# A nanobody against a YdhG-like protein

The nanobody covers a surface of strands, loops and a short stretch of helix on a bacterial YdhG-like domain-containing protein, where aromatic and methionine side chains lie among charged ones. All structures and outcomes here are computational predictions, and none has been measured.

Target sequence: MSGNKTKPNNVSVDEFLATVSQERADEARKIIAIMARITGEPAVMWGPSIIGFGSVHYKYDSGREGDMPLLGFSPRKASLTIYFMEGFDQYEDELAQLGKVRTSKGCLYVTKLTNIDIGVLTNMIESSYKLYIKT

Starting binder: QVQLVESGGGLVQPGGSLRLSCAASGITFSIPTMGWYRQAPGKQRELVARSLINGAAIYADSVKGRFTISRDNDKSTVYLQMNSLKPEDTAVYYCNIMIFDFEEPTDSSSWGQGTQVTVSS

Modelled complex:
């Protein structure tokens, strides 16, 4: 049986942002502006809480397949979660300058955007995107 | 449960070549990012190479031009071709997989048991 897969859906981003706090929605709109500018793609809801930009198709040996966004983030109660699917090994200098964040292997957690250097974050997002659009 | 099985390590002379393989099983969700790390005695584990879903690769500076990562999605296998091996490449090499869940915005990773590569005359 197939597991759950994140897919683009017809819920507008504005409708979704109305369900989160005003502060989180304002922060999310700043990240949306950054990612939309970098990708040239519109913000689209993926599943219940992910705001994604662009699309790529994947397929496993089992025949399971689906789509995923090239860039994405989720405005969560505790933090903004921003995906860096390449991990953070190449971002040591940026992370040292970024400000107050936490990372997992491939997620950046930002409790509050005013605690970080948005310019450094923008550079990281741009670098991440360039990895996925190489010709 | 994701499981990773590495193979291909061994003893080789400087300038020689080895090809590491890592077979993954149990992948049921999301896009895996697959890669190789290494850990020499007394050092921290470091990234060697990482293969992204689009086929792009990231390499540590110390191995660029000498190592090539590739993947066979049909076999859920990632490879590391190591050419022009140097004594400083001696380490345990670990396969790593990162899996992202886009419904619950979290990630997870799994590691293999490691395979020893020894470069010595």
């Amino acid at each position: 049986m197939s597991g759950n897969k994140t897919k683009p859906n017809n819920v507008s981003v504005d409708e979704f942002l109305a369900t989160v706090s005003q502060e989180r929605a304002d922060e999310a709109r700043k990240i949306i502006a950054i990612m939309a500018r970098i990708t040239g793609e519109p913000a689209v809801m993926w599943g219940p809480s992910i705001i994604g930009f662009g699309s790529v198709h994947y397929k496993y040996d089992s025949g399971r397949e689906g789509d995923m966004p090239l860039l994405g983030f989720s405005p969560r109660k505790a933090s903004l979660t921003i995906y860096f699917m390449e991990g953070f090994d190449q971002y040591e200098d940026e992370l040292a300058q970024l400000g107050k964040v936490r990372t997992s292997k491939g997620c950046l957690y930002v409790t509050k955007l005013t605690n970080i250097d948005i310019g450094v974050l923008t550079n990281m997002i741009e670098s991440s995107y360039k990895l996925y659009i190489k010709t | 449960q994701v499981q990773l099985v590495e193979s291909g390590g061994g003893l080789v002379q400087p300038g020689g070549s080895l090809r590491l393989s890592c077979a993954a099983s149990g992948i049921t969700f999301s896009i895996p990012t697959m890669g190789w790390y290494r850990q020499a005695p007394g050092k921290q584990r470091e990234l060697v190479a990482r293969s992204l879903i689009n086929g792009a690769a990231i390499y540590a500076d110390s191995v660029k031009g000498r190592f090539t990562i590739s993947r066979d999605n049909d076999k859920s296998t990632v490879y590391l071709q190591m050419n022009s091996l140097k004594p400083e490449d001696t380490a345990v090499y670990y396969c790593n997989i990162m899996i992202f869940d886009f419904e619950e915005p979290t990630d997870s990773s799994s590691w293999g048991q490691g395979t020893q590569v020894t470069v010595s005359s």

Numbering is sequential along each chain and follows no antibody scheme. Each trial changes the baseline, the best binder so far, and is compared with it.

## Trial 1

What does serine in place of Asn54 do in CDR2?

The design ranks level with the baseline, which stays. Asn54 hydrogen-bonds to the backbone of target Leu131 and Tyr132, while the shorter serine only rests against Tyr132. Those bonds appear dispensable.

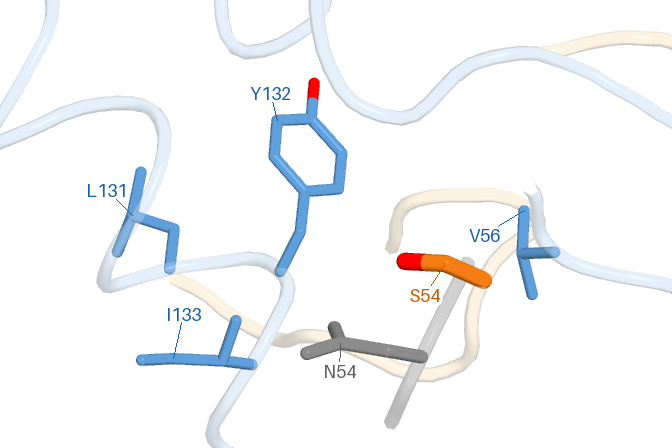
Serine in place of Asn54 near target Leu131 and Tyr132, with the old side chain gray, the new one orange and target residues blue. Throughout, dashed lines are the polar contacts of just the one model drawn; the discussion ignores those that don't recur across predictions.

## Trial 2

How do glycine in place of Pro32 (CDR1) and phenylalanine in place of Leu52 (CDR2) fare together?

They rank lower and are dropped. Neither residue at 32 holds a steady contact. Phenylalanine keeps leucine's contacts with target Glu86 and Leu131 but loses Tyr132, and the binder shifts. The bulkier ring or the more flexible backbone could be responsible.

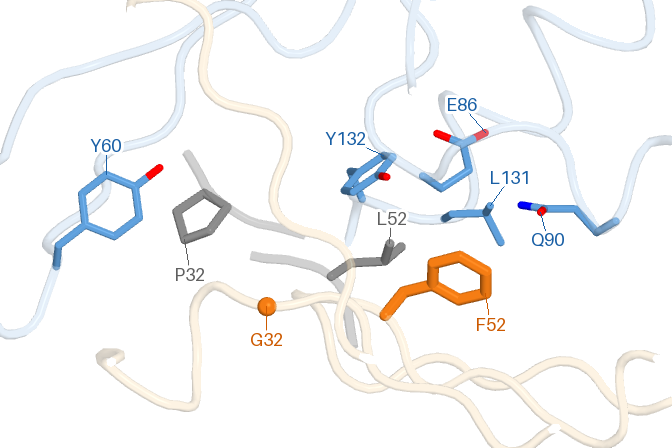
Glycine in place of Pro32 and phenylalanine in place of Leu52, with target Tyr60, Glu86, Leu131 and Tyr132.

## Trial 3

What follows from aspartate in place of Leu52 and asparagine in place of Asp107 (CDR3)?

This pair ranks lower, so the baseline stands. Asp52 reaches only target Leu131. Asn107 lies against target Lys105 but loses aspartate's hydrogen bonds to target Ser104 and the backbone of Lys105 and Gly106. The binder also moves, and the two changes' effects cannot be separated.

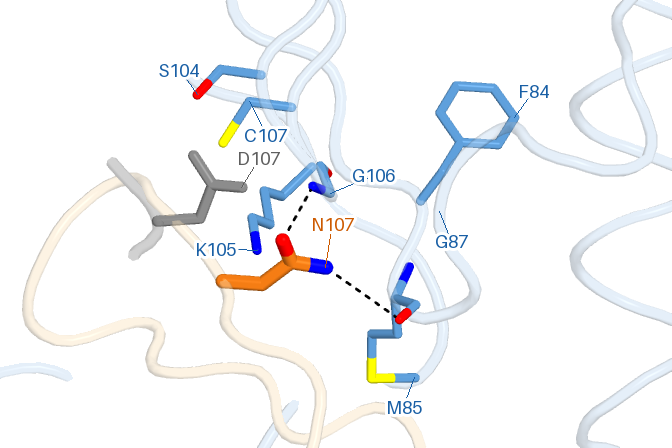
Asparagine in place of Asp107, beside target Ser104, Lys105, Gly106 and Cys107.

## Trial 4

Does glutamate in place of Asp101 in CDR3 matter?

The ranking holds steady, and aspartate stays. Asp101 only grazes target Tyr83, and glutamate finds no lasting partner, so this side chain seems to contribute little.

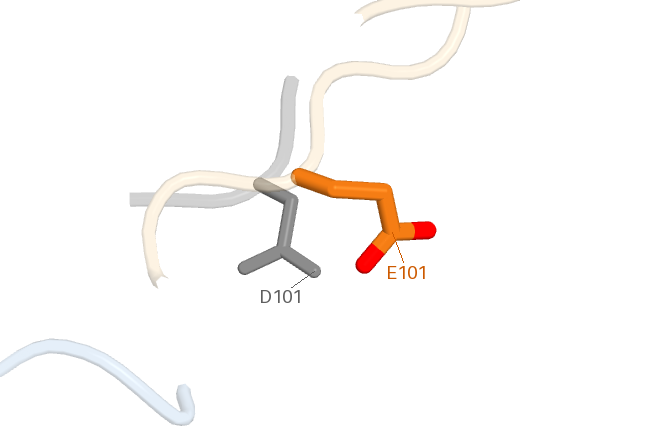
Glutamate in place of Asp101, with no target residue near enough to draw.

## Trial 5

What happens with arginine in place of Glu103 in CDR3?

The rank is essentially unchanged, and the change is not kept. Glu103 lies against target Lys5 and makes a backbone hydrogen bond to Thr6, whereas arginine just brushes target Pro48. Tolerance of a reversed charge suggests that these contacts matter little.

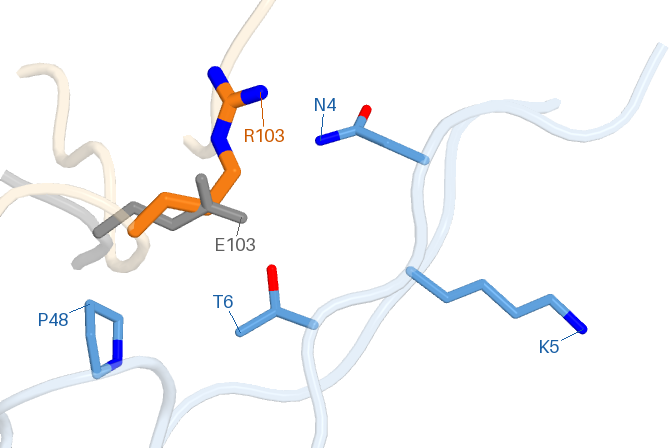
Arginine in place of Glu103, near target Lys5, Thr6 and Pro48.

## Trial 6

How does the binder fare with asparagine in place of Phe29 (CDR1) and isoleucine in place of Met98 (CDR3)?

It ranks higher and becomes the baseline. Phe29 sits against target Gly3 and Asn4, while asparagine only skims target Tyr58 and Arg64. Ile98 touches target Lys105, as methionine did. The contacts do not explain the gain, and neither change can be credited alone.

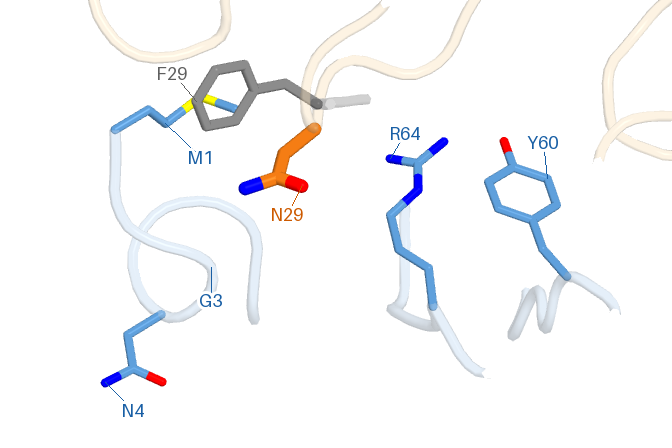
Asparagine in place of Phe29, with target Gly3, Asn4, Tyr60 and Arg64.

## Trial 7

What is the effect of proline in place of Arg50 in CDR2?

The design ranks far lower and is set aside. Arg50 lies against target Glu86, but proline makes no steady contact, and binder Ile58 loses Glu86 too. Proline removes a positive charge beside an acidic residue and, lacking a backbone NH, may also disturb the binder's strand.

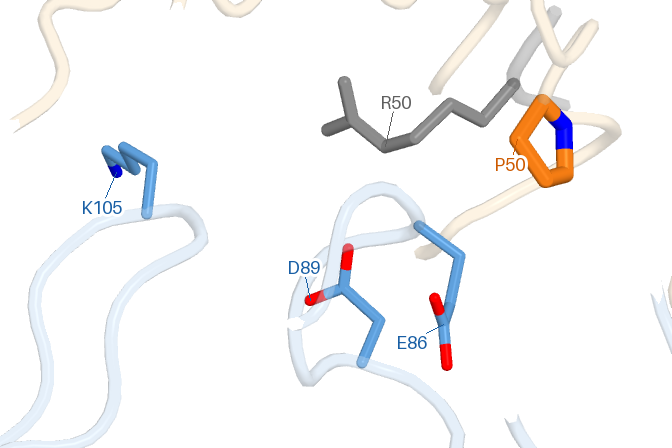
Proline in place of Arg50, with target Glu86, Asp89 and Lys105.

## Trial 8

How does lysine in place of Leu52 fare?

It ranks far lower, and leucine stays. Lysine keeps the contacts with target Glu86, Leu131 and Tyr132 and even adds a salt bridge to Glu86. Stripping water from a charged group beside the two hydrophobic residues probably costs more than the bridge returns.

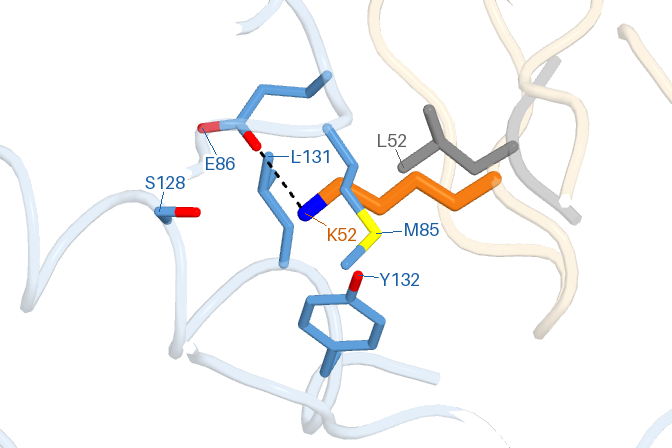
Lysine in place of Leu52, among target Met85, Glu86, Leu131 and Tyr132.

## Trial 9

What comes of serine in place of Asn29 and alanine in place of Pro32?

The pair ranks alongside the baseline and is not adopted. Ser29, like asparagine, has only a faint contact with target Arg64. Where proline grazes target Tyr60, Ala32 makes a backbone hydrogen bond to it, but there is no net benefit.

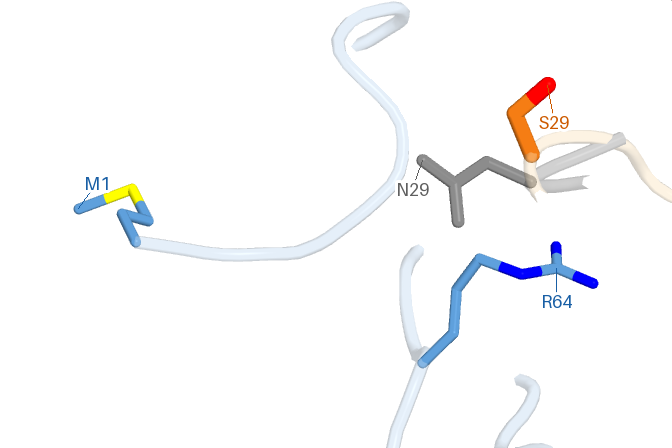
Serine in place of Asn29, near target Met1 and Arg64.

## Trial 10

What does arginine in place of Asp107 do?

It ranks far lower, so aspartate remains. Asp107 hydrogen-bonds to target Ser104 and rests against Cys107, while arginine scarcely reaches target Lys105. A long, positive side chain is probably a poor match for a loop that carries a lysine and offers hydrogen-bond donors.

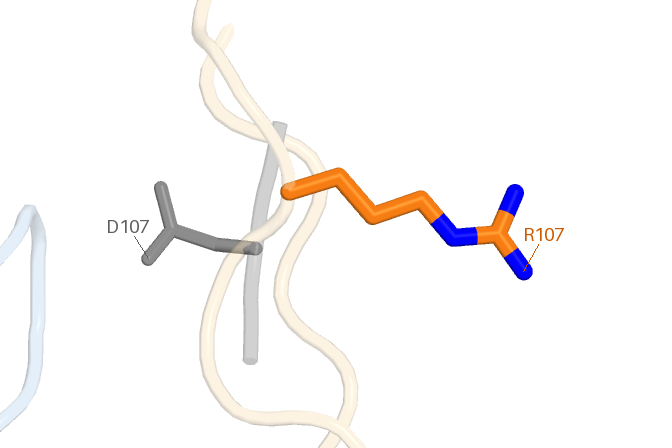
Arginine in place of Asp107, with the old binder overlaid on the new pose and no target residue near enough to draw.

## Trial 11

How does tyrosine in place of Pro32 affect the design?

The design ranks higher, and Tyr32 joins the baseline. Proline's glancing contact with target Tyr60 becomes a fuller one, and binder Asn29 settles against target Arg64. The broad aromatic side chain plausibly covers Tyr60 better.

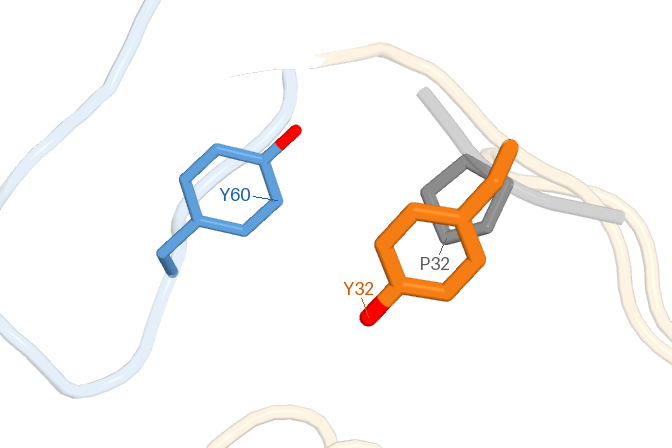
Tyrosine in place of Pro32, beside target Tyr60.

## Trial 12

What happens in CDR3 with isoleucine in place of Phe100 and histidine in place of Phe102?

Together they rank far lower and are discarded. Ile100 keeps the contacts with target Tyr83, Met85 and Gly106. His102 retains target Thr6 but loses Ile50, Tyr83 and Met85. This suggests that a polar ring suits the hydrophobic patch poorly, though neither change is tested alone.

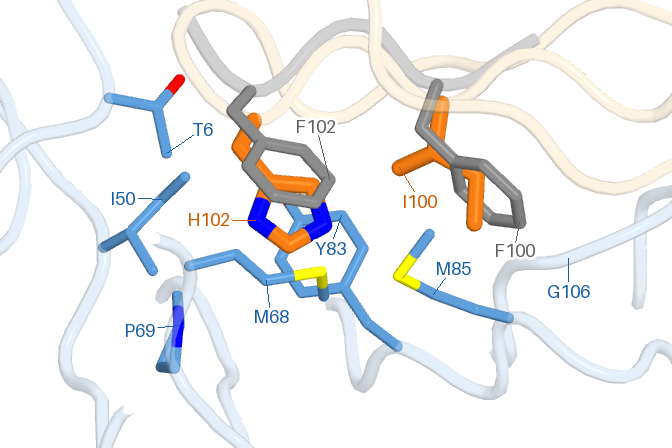
Isoleucine in place of Phe100 and histidine in place of Phe102, with target Thr6, Ile50, Tyr83, Met85 and Gly106.

## Trial 13

What results from alanine in place of Pro105 in CDR3?

This change ranks higher and is carried forward. Alanine keeps proline's contacts with target Arg76 and Thr81, gives up Ser74 and adds a backbone hydrogen bond to Tyr109. Binder Phe102 gains one to target Tyr83, while binder Glu104 loses its salt bridge with Arg76. Removing the proline ring frees a backbone NH and may let the loop sit better.

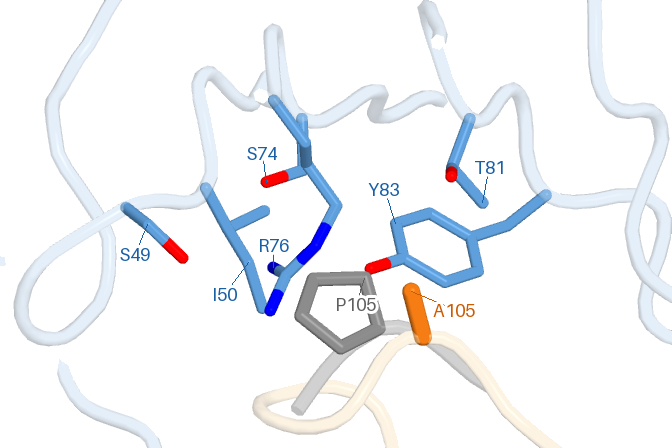
Alanine in place of Pro105, with target Ser74, Arg76, Thr81 and Tyr83.

## Trial 14

Does valine in place of Ile31 in CDR1 make a difference?

The two rank about equally, and isoleucine stays. Valine loses target Met85 but still meets Tyr58 and Met68, so a slightly smaller hydrophobic side chain seems sufficient.

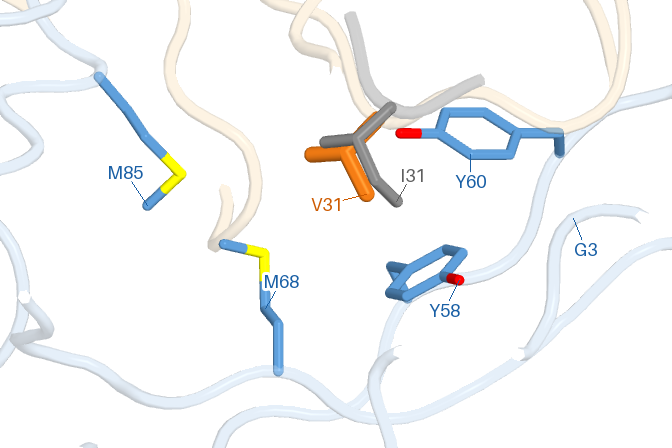
Valine in place of Ile31, near target Tyr58, Met68 and Met85.

## Trial 15

How does the design fare with tyrosine in place of Asp107?

It ranks far lower, and the baseline holds. Tyrosine touches target Tyr83, Lys105, Gly106 and Cys107, but forms none of aspartate's hydrogen bonds to Ser104 and the loop backbone. Binder Phe100 also slips off target Met85 and Gly106. Bulk apparently cannot replace those bonds, which asparagine and arginine also lack.

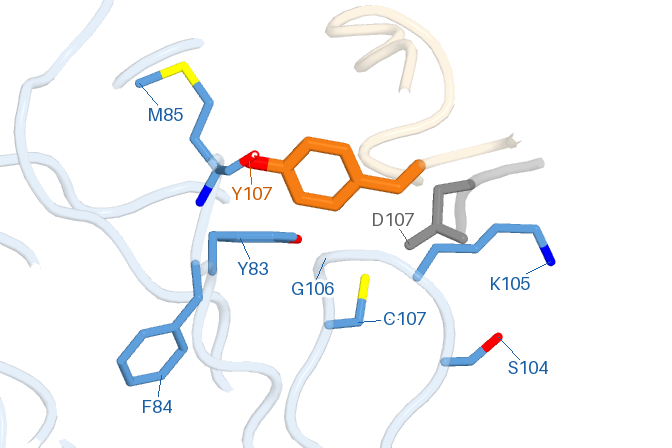
Tyrosine in place of Asp107, with target Tyr83, Ser104, Lys105, Gly106 and Cys107.

## Trial 16

What does valine in place of Leu52 do?

The result is a near tie, and leucine is retained. Valine keeps target Glu86 and Tyr132 and trades Leu131 for Met85, consistent with a preference for compact hydrophobic side chains. Binder Tyr32 loses its contacts with target Tyr60 without an overall penalty, so those may not be essential.

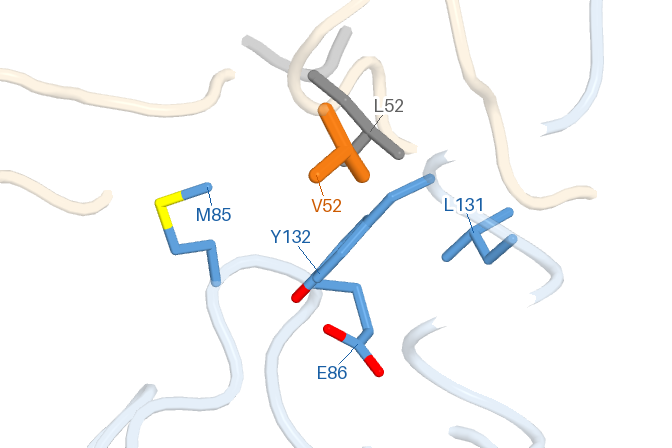
Valine in place of Leu52, among target Met85, Glu86, Leu131 and Tyr132.

## Trial 17

What is the effect of valine in place of Thr106 in CDR3?

The rank hardly moves, so threonine stays. These similarly shaped side chains both just brush target Cys107 and Tyr109, and the hydroxyl seems unimportant.

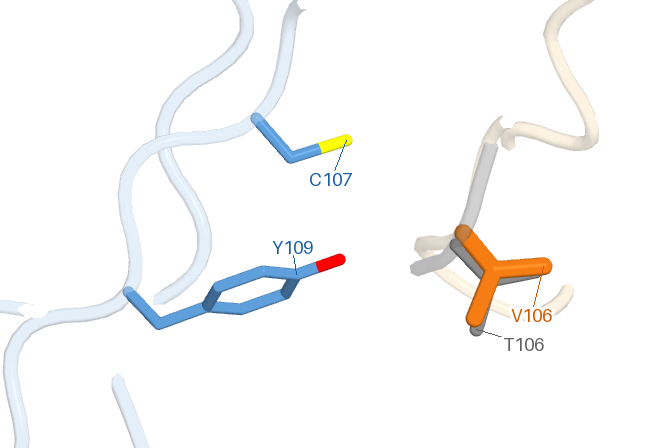
Valine in place of Thr106, near target Cys107 and Tyr109.

## Trial 18

How does glutamate in place of Asp101 fare on the present baseline?

It ranks neither higher nor lower and is not kept. Asp101 now grazes target Met1 and Ser2, while glutamate again has no steady contact.

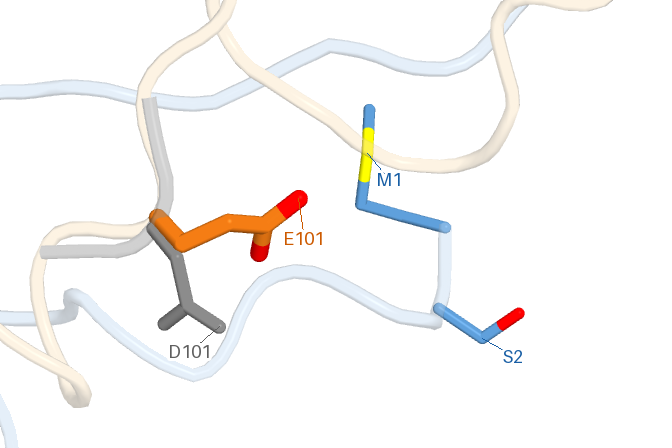
Glutamate in place of Asp101, with target Met1 and Ser2.

## The best design

The design from trial 13 is the best overall, carrying Asn29, Tyr32, Ile98 and Ala105. It ranks far higher than the starting binder, and its interface is predicted with confidence.

Final binder: QVQLVESGGGLVQPGGSLRLSCAASGITNSIYTMGWYRQAPGKQRELVARSLINGAAIYADSVKGRFTISRDNDKSTVYLQMNSLKPEDTAVYYCNIIIFDFEEATDSSSWGQGTQVTVSS

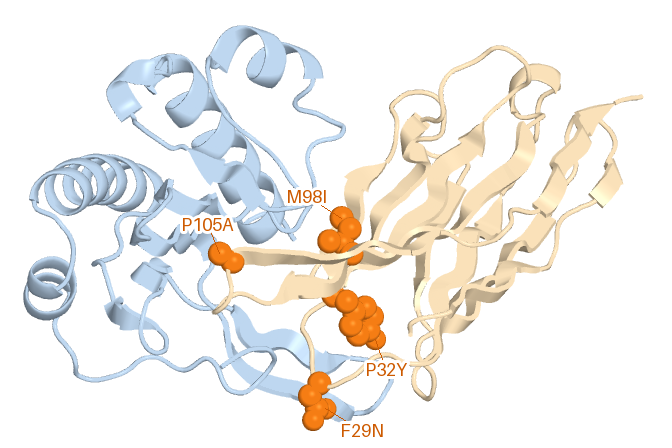
The final complex, with the target pale blue, the binder pale orange and side chains that differ from the start as orange spheres.

## What this target wants

The predictions favor hydrophobic cover for target Ile50, Tyr58, Met68, Tyr83 and Met85, shared among binder Ile31, Ile53, Phe100 and Phe102. Valine also serves at 31, but the two phenylalanines are best kept. Binder position 52 suits leucine or valine, beside target Glu86 and Tyr132.

Among polar contacts, they favor binder Asp107 for its hydrogen bonds to the target loop from Ser104 to Cys107, and Arg50 beside target Glu86. They also prefer tyrosine to proline at binder position 32, next to target Tyr60, and alanine to proline at 105, where the backbone can bond to target Tyr109. Binder positions 54, 101, 103 and 106 tolerate the replacements tried.

The changes to avoid in the binder are proline at 50, a charge at 52, and arginine or tyrosine at 107. An added salt bridge or extra contact does not raise the predicted rank when the side chain's chemistry is a poor match for its surroundings.